# Designing a minibinder against a Roseivivax HPt domain-containing protein

The starting design is an 84-residue minibinder whose three helices lie against a mostly helical face of an HPt domain-containing protein from Roseivivax. All structures and outcomes here come from a structural model, so they are plausible predictions that no experiment has checked.

Target sequence, possibly one domain of the protein: MSCVHSDPLETALSNYFDCRGNAYLALPAVLDHVKDCPDMRKCAHRLQSDFETCSLMTQREASDLARLLRALEKDIAAGTRQQYVDDEYSLDIGGYETVLSDVARHLTGVMRPLRELQKASRRVEQAIAVDRELLRLRG

Starting design: MLSAQEYVELMKYYAKEFAEVVELLDEAKESPEKDPELIEYYANRKHELHINYLETHKMLRKNHPDDPYAQMSPVMAFTALLLQ

Here is the predicted structure of the unmutated complex.
Amino acid sequence: MSCVHSDPLETALSNYFDCRGNAYLALPAVLDHVKDCPDMRKCAHRLQSDFETCSLMTQREASDLARLLRALEKDIAAGTRQQYVDDEYSLDIGGYETVLSDVARHLTGVMRPLRELQKASRRVEQAIAVDRELLRLRG
Amino acid sequence: MLSAQEYVELMKYYAKEFAEVVELLDEAKESPEKDPELIEYYANRKHELHINYLETHKMLRKNHPDDPYAQMSPVMAFTALLLQ
Repeated sequence: MSCVHSDPLETALSNYFDCRGNAYLALPAVLDHVKDCPDMRKCAHRLQSDFETCSLMTQREASDLARLLRALEKDIAAGTRQQYVDDEYSLDIGGYETVLSDVARHLTGVMRPLRELQKASRRVEQAIAVDRELLRLRG
Repeated sequence: MLSAQEYVELMKYYAKEFAEVVELLDEAKESPEKDPELIEYYANRKHELHINYLETHKMLRKNHPDDPYAQMSPVMAFTALLLQ
């Protein structure tokens, strides 16, 4: 781009909708990760339905997203503890490569799209607040 | 000798690069028109990155044993760095 004069709110909204689409695409993998937790499956199903439309994040969606992220974080921590329980380098080198690959896949395929949506939604809220104040001052 | 923070930044760099190459390798393997040279390149880079990560953590433990990341297992530290 030779010149960027984008409205900060328009930029935040564009990024938010991209993140919402990415989170929607990640939800099938999320559902697989929470298949043994009925409350989190319900949470993920509600978000899946909500994210089929182009809309701003509601308070209920934000709460569901935060709960889902916390549950996924706990799953990674629990899996890490089960696979490596001491301070010694107890796995061979290929064993660590496998474990680190699994953690990376979980974080990039499941958690990152959801975290980026959460951040993008907050940035939109901040941009809306600034935009409204600027309009009031211009009068 | 590097400071604790410099070792942690190297670990973070290797962890993020490793996570990215895991995605790239998975995508290359799932492509219907496979490129075996590209697959081998990403596999070798993935292998090198995890070795560099583990060696950096070992050096952090050796030189700065009181650092919080030094006191974590290598897998716990990896998880924490990627969640940042």

On binder helix 1, Phe18 rests on target Glu97, Leu100 and Ser101, while Val22 and Asp26 meet target Arg105. On helix 2, Lys46, His47 and His50 gather around target Glu97, and Leu54, His57, Lys58 and Arg61 follow the target loop carrying Asp87 and Tyr89. Helix 3 lays nonpolar side chains along target Tyr96, Leu100, Val103 and Leu107.

## The Tyr89 loop and the central helical face

The first design carries L54K and K58Y on helix 2, and is predicted to bind worse than the start. Both original side chains touch target Tyr89. Binder Lys54 keeps only target Tyr96, Tyr58 finds no stable partner, and binder His57 loses its hydrogen bond to target Tyr89. A looser hold on this tyrosine is the likely cost.

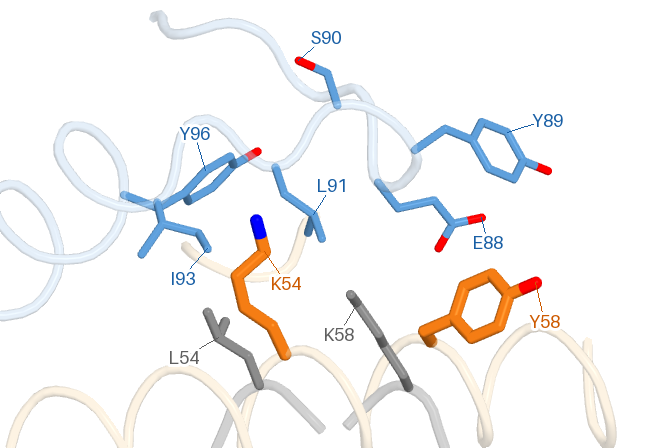
L54K and K58Y near target Tyr89, Ile93 and Tyr96, with old side chains gray, new ones orange and target residues blue. In every panel, a dashed line is a polar contact in that particular model; only those that persist from model to model count as bonds in the text.

With K46L on helix 2 and F78W on helix 3, predicted affinity decreases sharply. Originally, binder Lys46 forms a salt bridge with target Glu97 and a hydrogen bond with Ser101, while binder Phe78 lies on target Leu100, Val103 and Ala104. Leucine cannot make those polar bonds and tryptophan may be too bulky, but the variant has no reliable placement to confirm either idea.

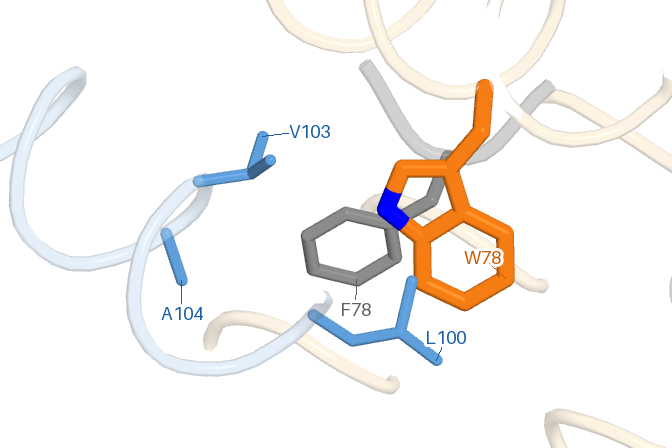
F78W beside target Leu100, Val103 and Ala104.

The helix 1 edits F18Q and V22W are expected to reduce affinity greatly. Glutamine replaces an aromatic ring over target Leu100 with a polar amide, and tryptophan needs far more room than valine beside target Ser101 and Arg105. Either could disturb the fit, though how this variant sits is uncertain.

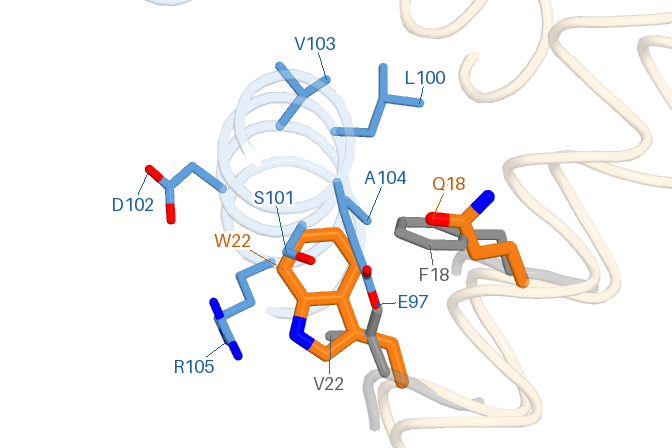
F18Q and V22W laid onto the earlier design's pose, near target Glu97, Leu100, Ser101 and Arg105.

Pairing E23Y on helix 1 with F78W is predicted to be damaging. Binder Glu23 only grazes target Arg112 at the start, so disturbing the nonpolar seat of binder Phe78 seems the likelier cause. The new pose is again unreliable, and neither edit is tested alone.

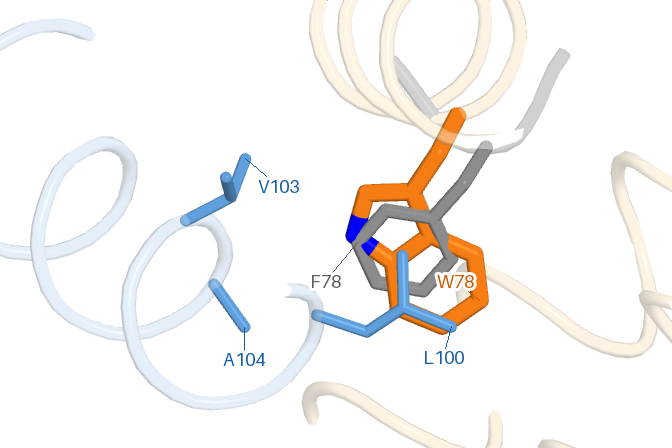
F78W facing target Leu100, Val103 and Ala104.

## Around target Glu97

A design with K46M on helix 2 and L82Q on helix 3 is predicted to bind worse. Binder Met46 still touches target Glu97, but gives up lysine's salt bridge to it and the hydrogen bond to target Ser101. Binder Gln82 stays against target Leu107, offering a polar group to a nonpolar surface. Both edits may keep the shape while losing the matching chemistry.

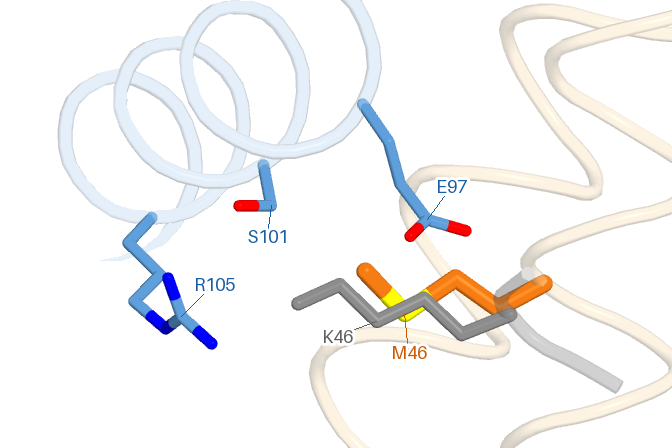
K46M among target Glu97, Ser101 and Arg105.

H47R, Q71K and T79I together leave predicted affinity about unchanged. Binder Arg47 only brushes target Glu97, where histidine makes a hydrogen bond, and loop position 71 has no lasting contact either way. On helix 3, Ile79 meets target Ile76 and Val103 more fully than threonine does. Gain and loss may cancel, and the start remains the running best.

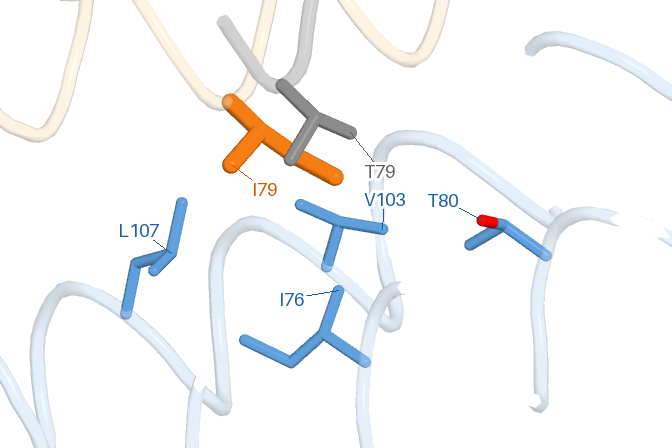
T79I near target Ile76, Thr80, Val103 and Leu107.

The combination of A19I on helix 1 and H50T on helix 2 is expected to enhance affinity. Binder Ile19 settles against target Ala104 and Thr108, which alanine hardly reaches, and binder Phe18 and Val22 also gain contact with that Ala104. Binder Thr50 trades histidine's contacts with target Ile93 for Tyr96, staying beside Glu97. Closer packing along helix 1 may outweigh the losses, which include the salt bridge from binder Lys46. Both edits enter the running best.

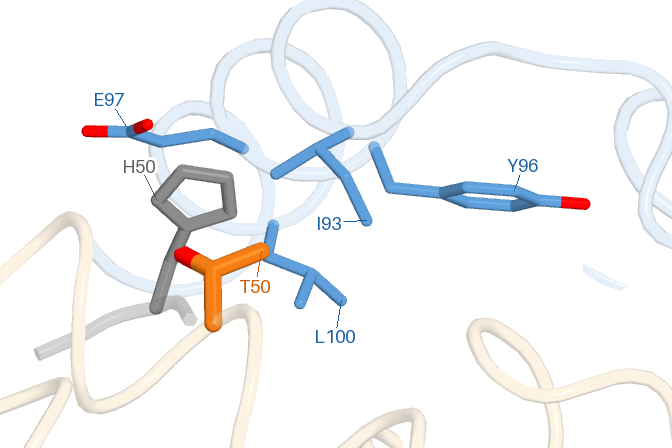
H50T beside target Ile93, Tyr96, Glu97 and Leu100.

## The loop around target Tyr84

Adding H47R, S73N and M76V gives a design that is predicted to bind better. In the binder's loop, Ser73 hydrogen-bonds to the backbone of target Tyr84; Asn73 instead leans on that residue and bonds to the backbone of target Asp86 and Glu88, plausibly helped by its longer amide side chain. Binder Val76 adds target Thr80 to methionine's contact with Arg81. Binder Arg47 lies along target Ile93 and Glu97 without histidine's hydrogen bond, and a salt bridge appears between binder Glu20 and target Arg112. The credit cannot be divided, and all three edits are carried forward.

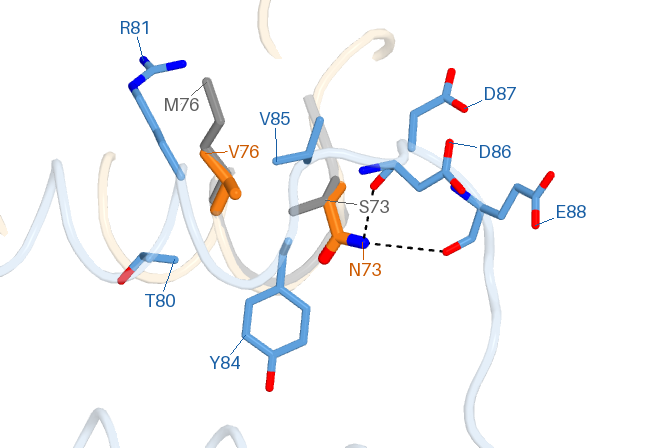
S73N and M76V with target Thr80, Arg81, Tyr84, Asp86 and Glu88.

When R61F and N73R are made on this running best, predicted affinity decreases. On helix 2, Phe61 loses arginine's hydrogen bond to the backbone of target Asp87 and its contact with Tyr89. Binder Arg73 merely skims target Tyr84, without asparagine's backbone bonds. Binder Leu54 and His57 also lose interactions with target Tyr89, suggesting a wider loosening along the loop.

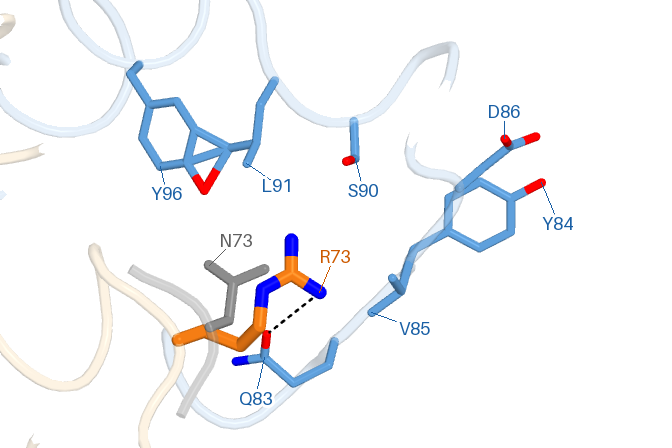
N73R near target Tyr84, Val85 and Asp86.

V76L and F78M, both on helix 3, are expected to reduce affinity. Binder Leu76 keeps target Thr80 but loses Arg81, and binder Met78 keeps target Leu100 but loses Val103. Both replacements are nonpolar, so shape probably matters here as well as hydrophobicity.

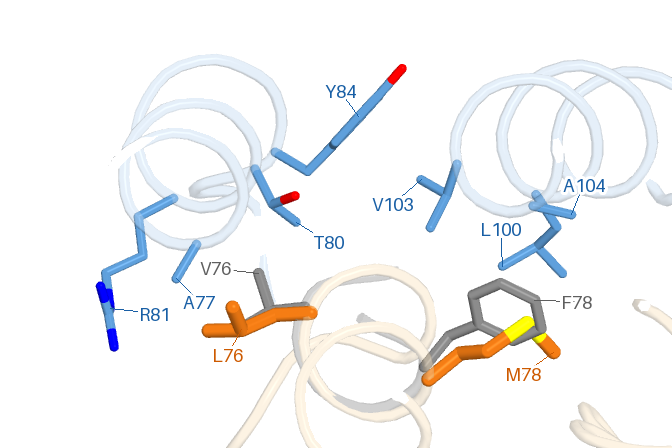
V76L and F78M beside target Thr80, Arg81, Leu100 and Val103.

The design carrying N73K and L82S is predicted to bind worse. Binder Lys73 still touches target Tyr84 but makes none of asparagine's backbone bonds, so a positive charge near this acidic loop seems a poor substitute. Binder Ser82, small and polar, scarcely reaches target Leu107 and Arg115, both of which Leu82 engages.

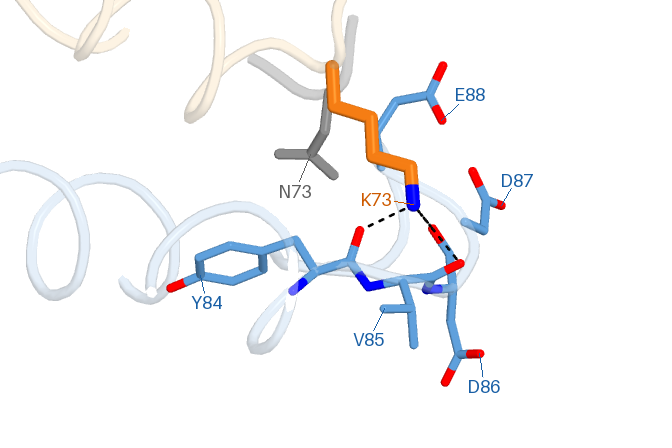
N73K alongside target Tyr84, Asp86, Asp87 and Glu88.

## Along binder helices 2 and 3

L54M with L82G is predicted to be tolerated, with no clear change, and the running best stays. Binder Met54 preserves leucine's packing against target Tyr89 and Tyr96, though not its backbone hydrogen bond. Binder Gly82 largely gives up target Leu107 and loses the bond to Arg115. New contacts from binder Thr79 to target Ile76 and from binder Leu83 to target Arg112 may compensate.

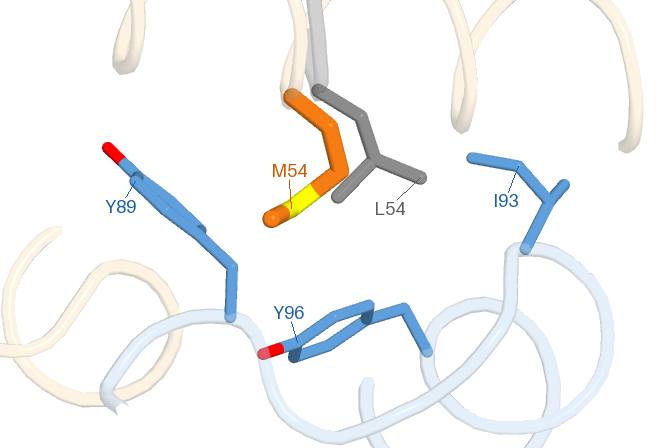
L54M among target Tyr89, Ile93 and Tyr96.

After A43S and T50I on helix 2, predicted affinity holds about level, and neither edit is kept. Binder Ala43 has only a glancing contact with target Glu97, which serine drops. Binder Ile50 meets target Leu100 in place of Tyr96 and Glu97, apparently an even exchange.

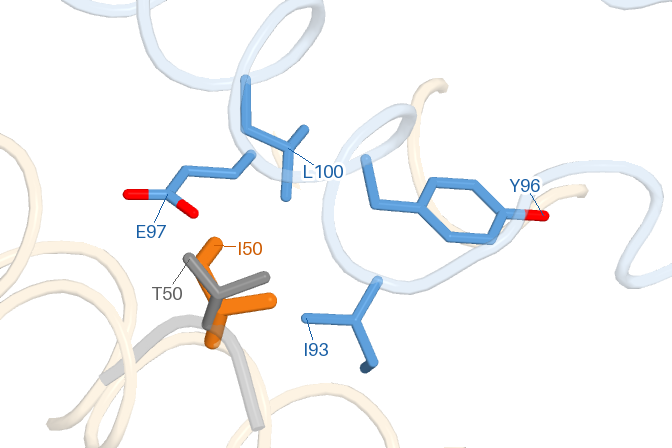
T50I near target Ile93, Tyr96, Glu97 and Leu100.

The helix 3 edits V76P, F78Y and L82D are predicted to be damaging. Binder Pro76 exchanges target Arg81 for Tyr84. Binder Tyr78 keeps the ring's contacts and adds a hydrogen bond to the backbone of target Leu100, while binder Asp82 loses both target Leu107 and Arg115. A carboxylate is a poor partner for leucine, though the other edits may share the blame.

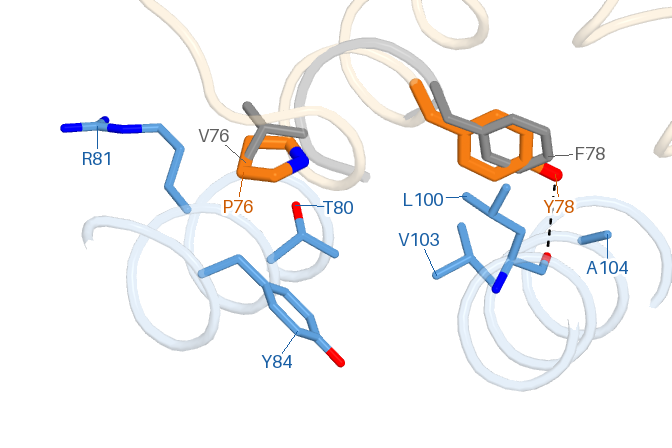
F78Y and V76P with target Thr80, Tyr84, Leu100 and Val103.

With P74K and T79H on the same helix, predicted affinity decreases. Binder Lys74 gains a salt bridge to target Glu88 but loses proline's contact with target Tyr89. Binder His79 moves from target Thr80 to Ile76, Val103 and Leu107. Contacts on both other binder helices disappear, including the salt bridge to target Arg112, so the larger side chains may shift the overall fit.

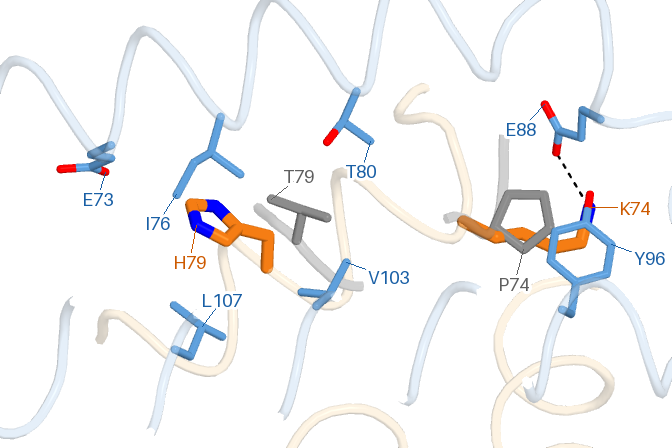
T79H and P74K near target Ile76, Glu88, Tyr96, Val103 and Leu107.

R61K on helix 2 with A80L on helix 3 is predicted to be advantageous. Binder Lys61 forms a salt bridge with target Asp87, replacing arginine's bond to its backbone, and stays against target Tyr89. Binder Leu80 reaches target Ala77, where alanine has no stable contact. Charge pairing and added nonpolar surface may together outweigh the loss of contact between binder Leu54 and target Tyr89. Both edits are kept.

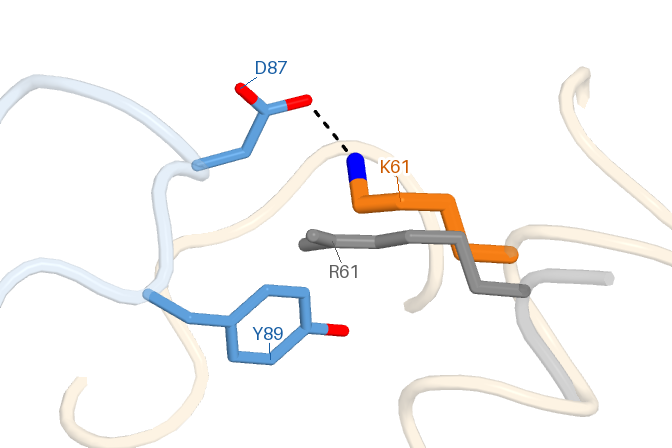
R61K beside target Asp87 and Tyr89.

## The whole interface

The best design overall carries A19I, H47R, H50T, R61K, S73N, M76V and A80L. It is predicted to bind far better than the start, with a confidently modelled interface.

Final design: MLSAQEYVELMKYYAKEFIEVVELLDEAKESPEKDPELIEYYANRKRELTINYLETHKMLKKNHPDDPYAQMNPVVAFTLLLLQ

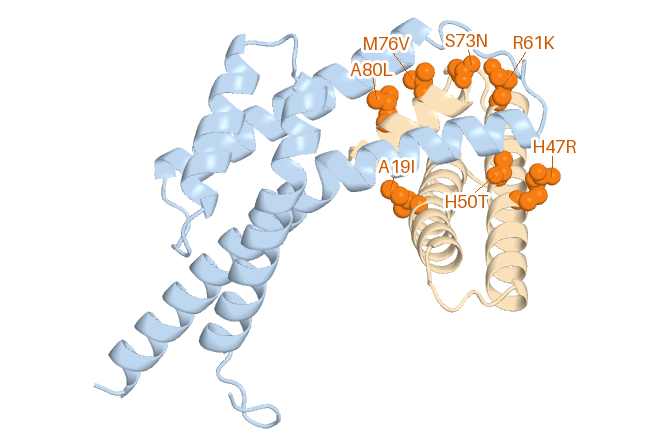
The final complex, with the target pale blue, the binder pale orange and side chains that differ from the start as orange spheres.

Against the target's helices, the predictions favor a broad nonpolar binder surface: Phe18, Ile19 and Val22 around target Ala104, and Pro74, Val75, Val76, Phe78, Leu80, Leu82 and Leu83 along binder helix 3. At the target's loop, they favor an amide at binder position 73 for backbone bonding, binder Lys61 opposite target Asp87, and binder His57 and Lys58 on target Tyr89. Complementary charges complete the site, with binder Lys46 and Arg47 by target Glu97, and binder Glu20, Glu23 and Asp26 facing target Arg112 or Arg105.

Because edits come in groups, advice on single positions is tentative. On the binder, the predictions tolerate threonine or isoleucine at 50, leucine or methionine at 54, and even glycine at 82. They disfavor designs that replace Phe78, remove the charge at 46 or 61, put long cationic side chains at 54, 73 or 74, put polar ones at 82, or combine a polar residue at 18 with a bulky one at 22.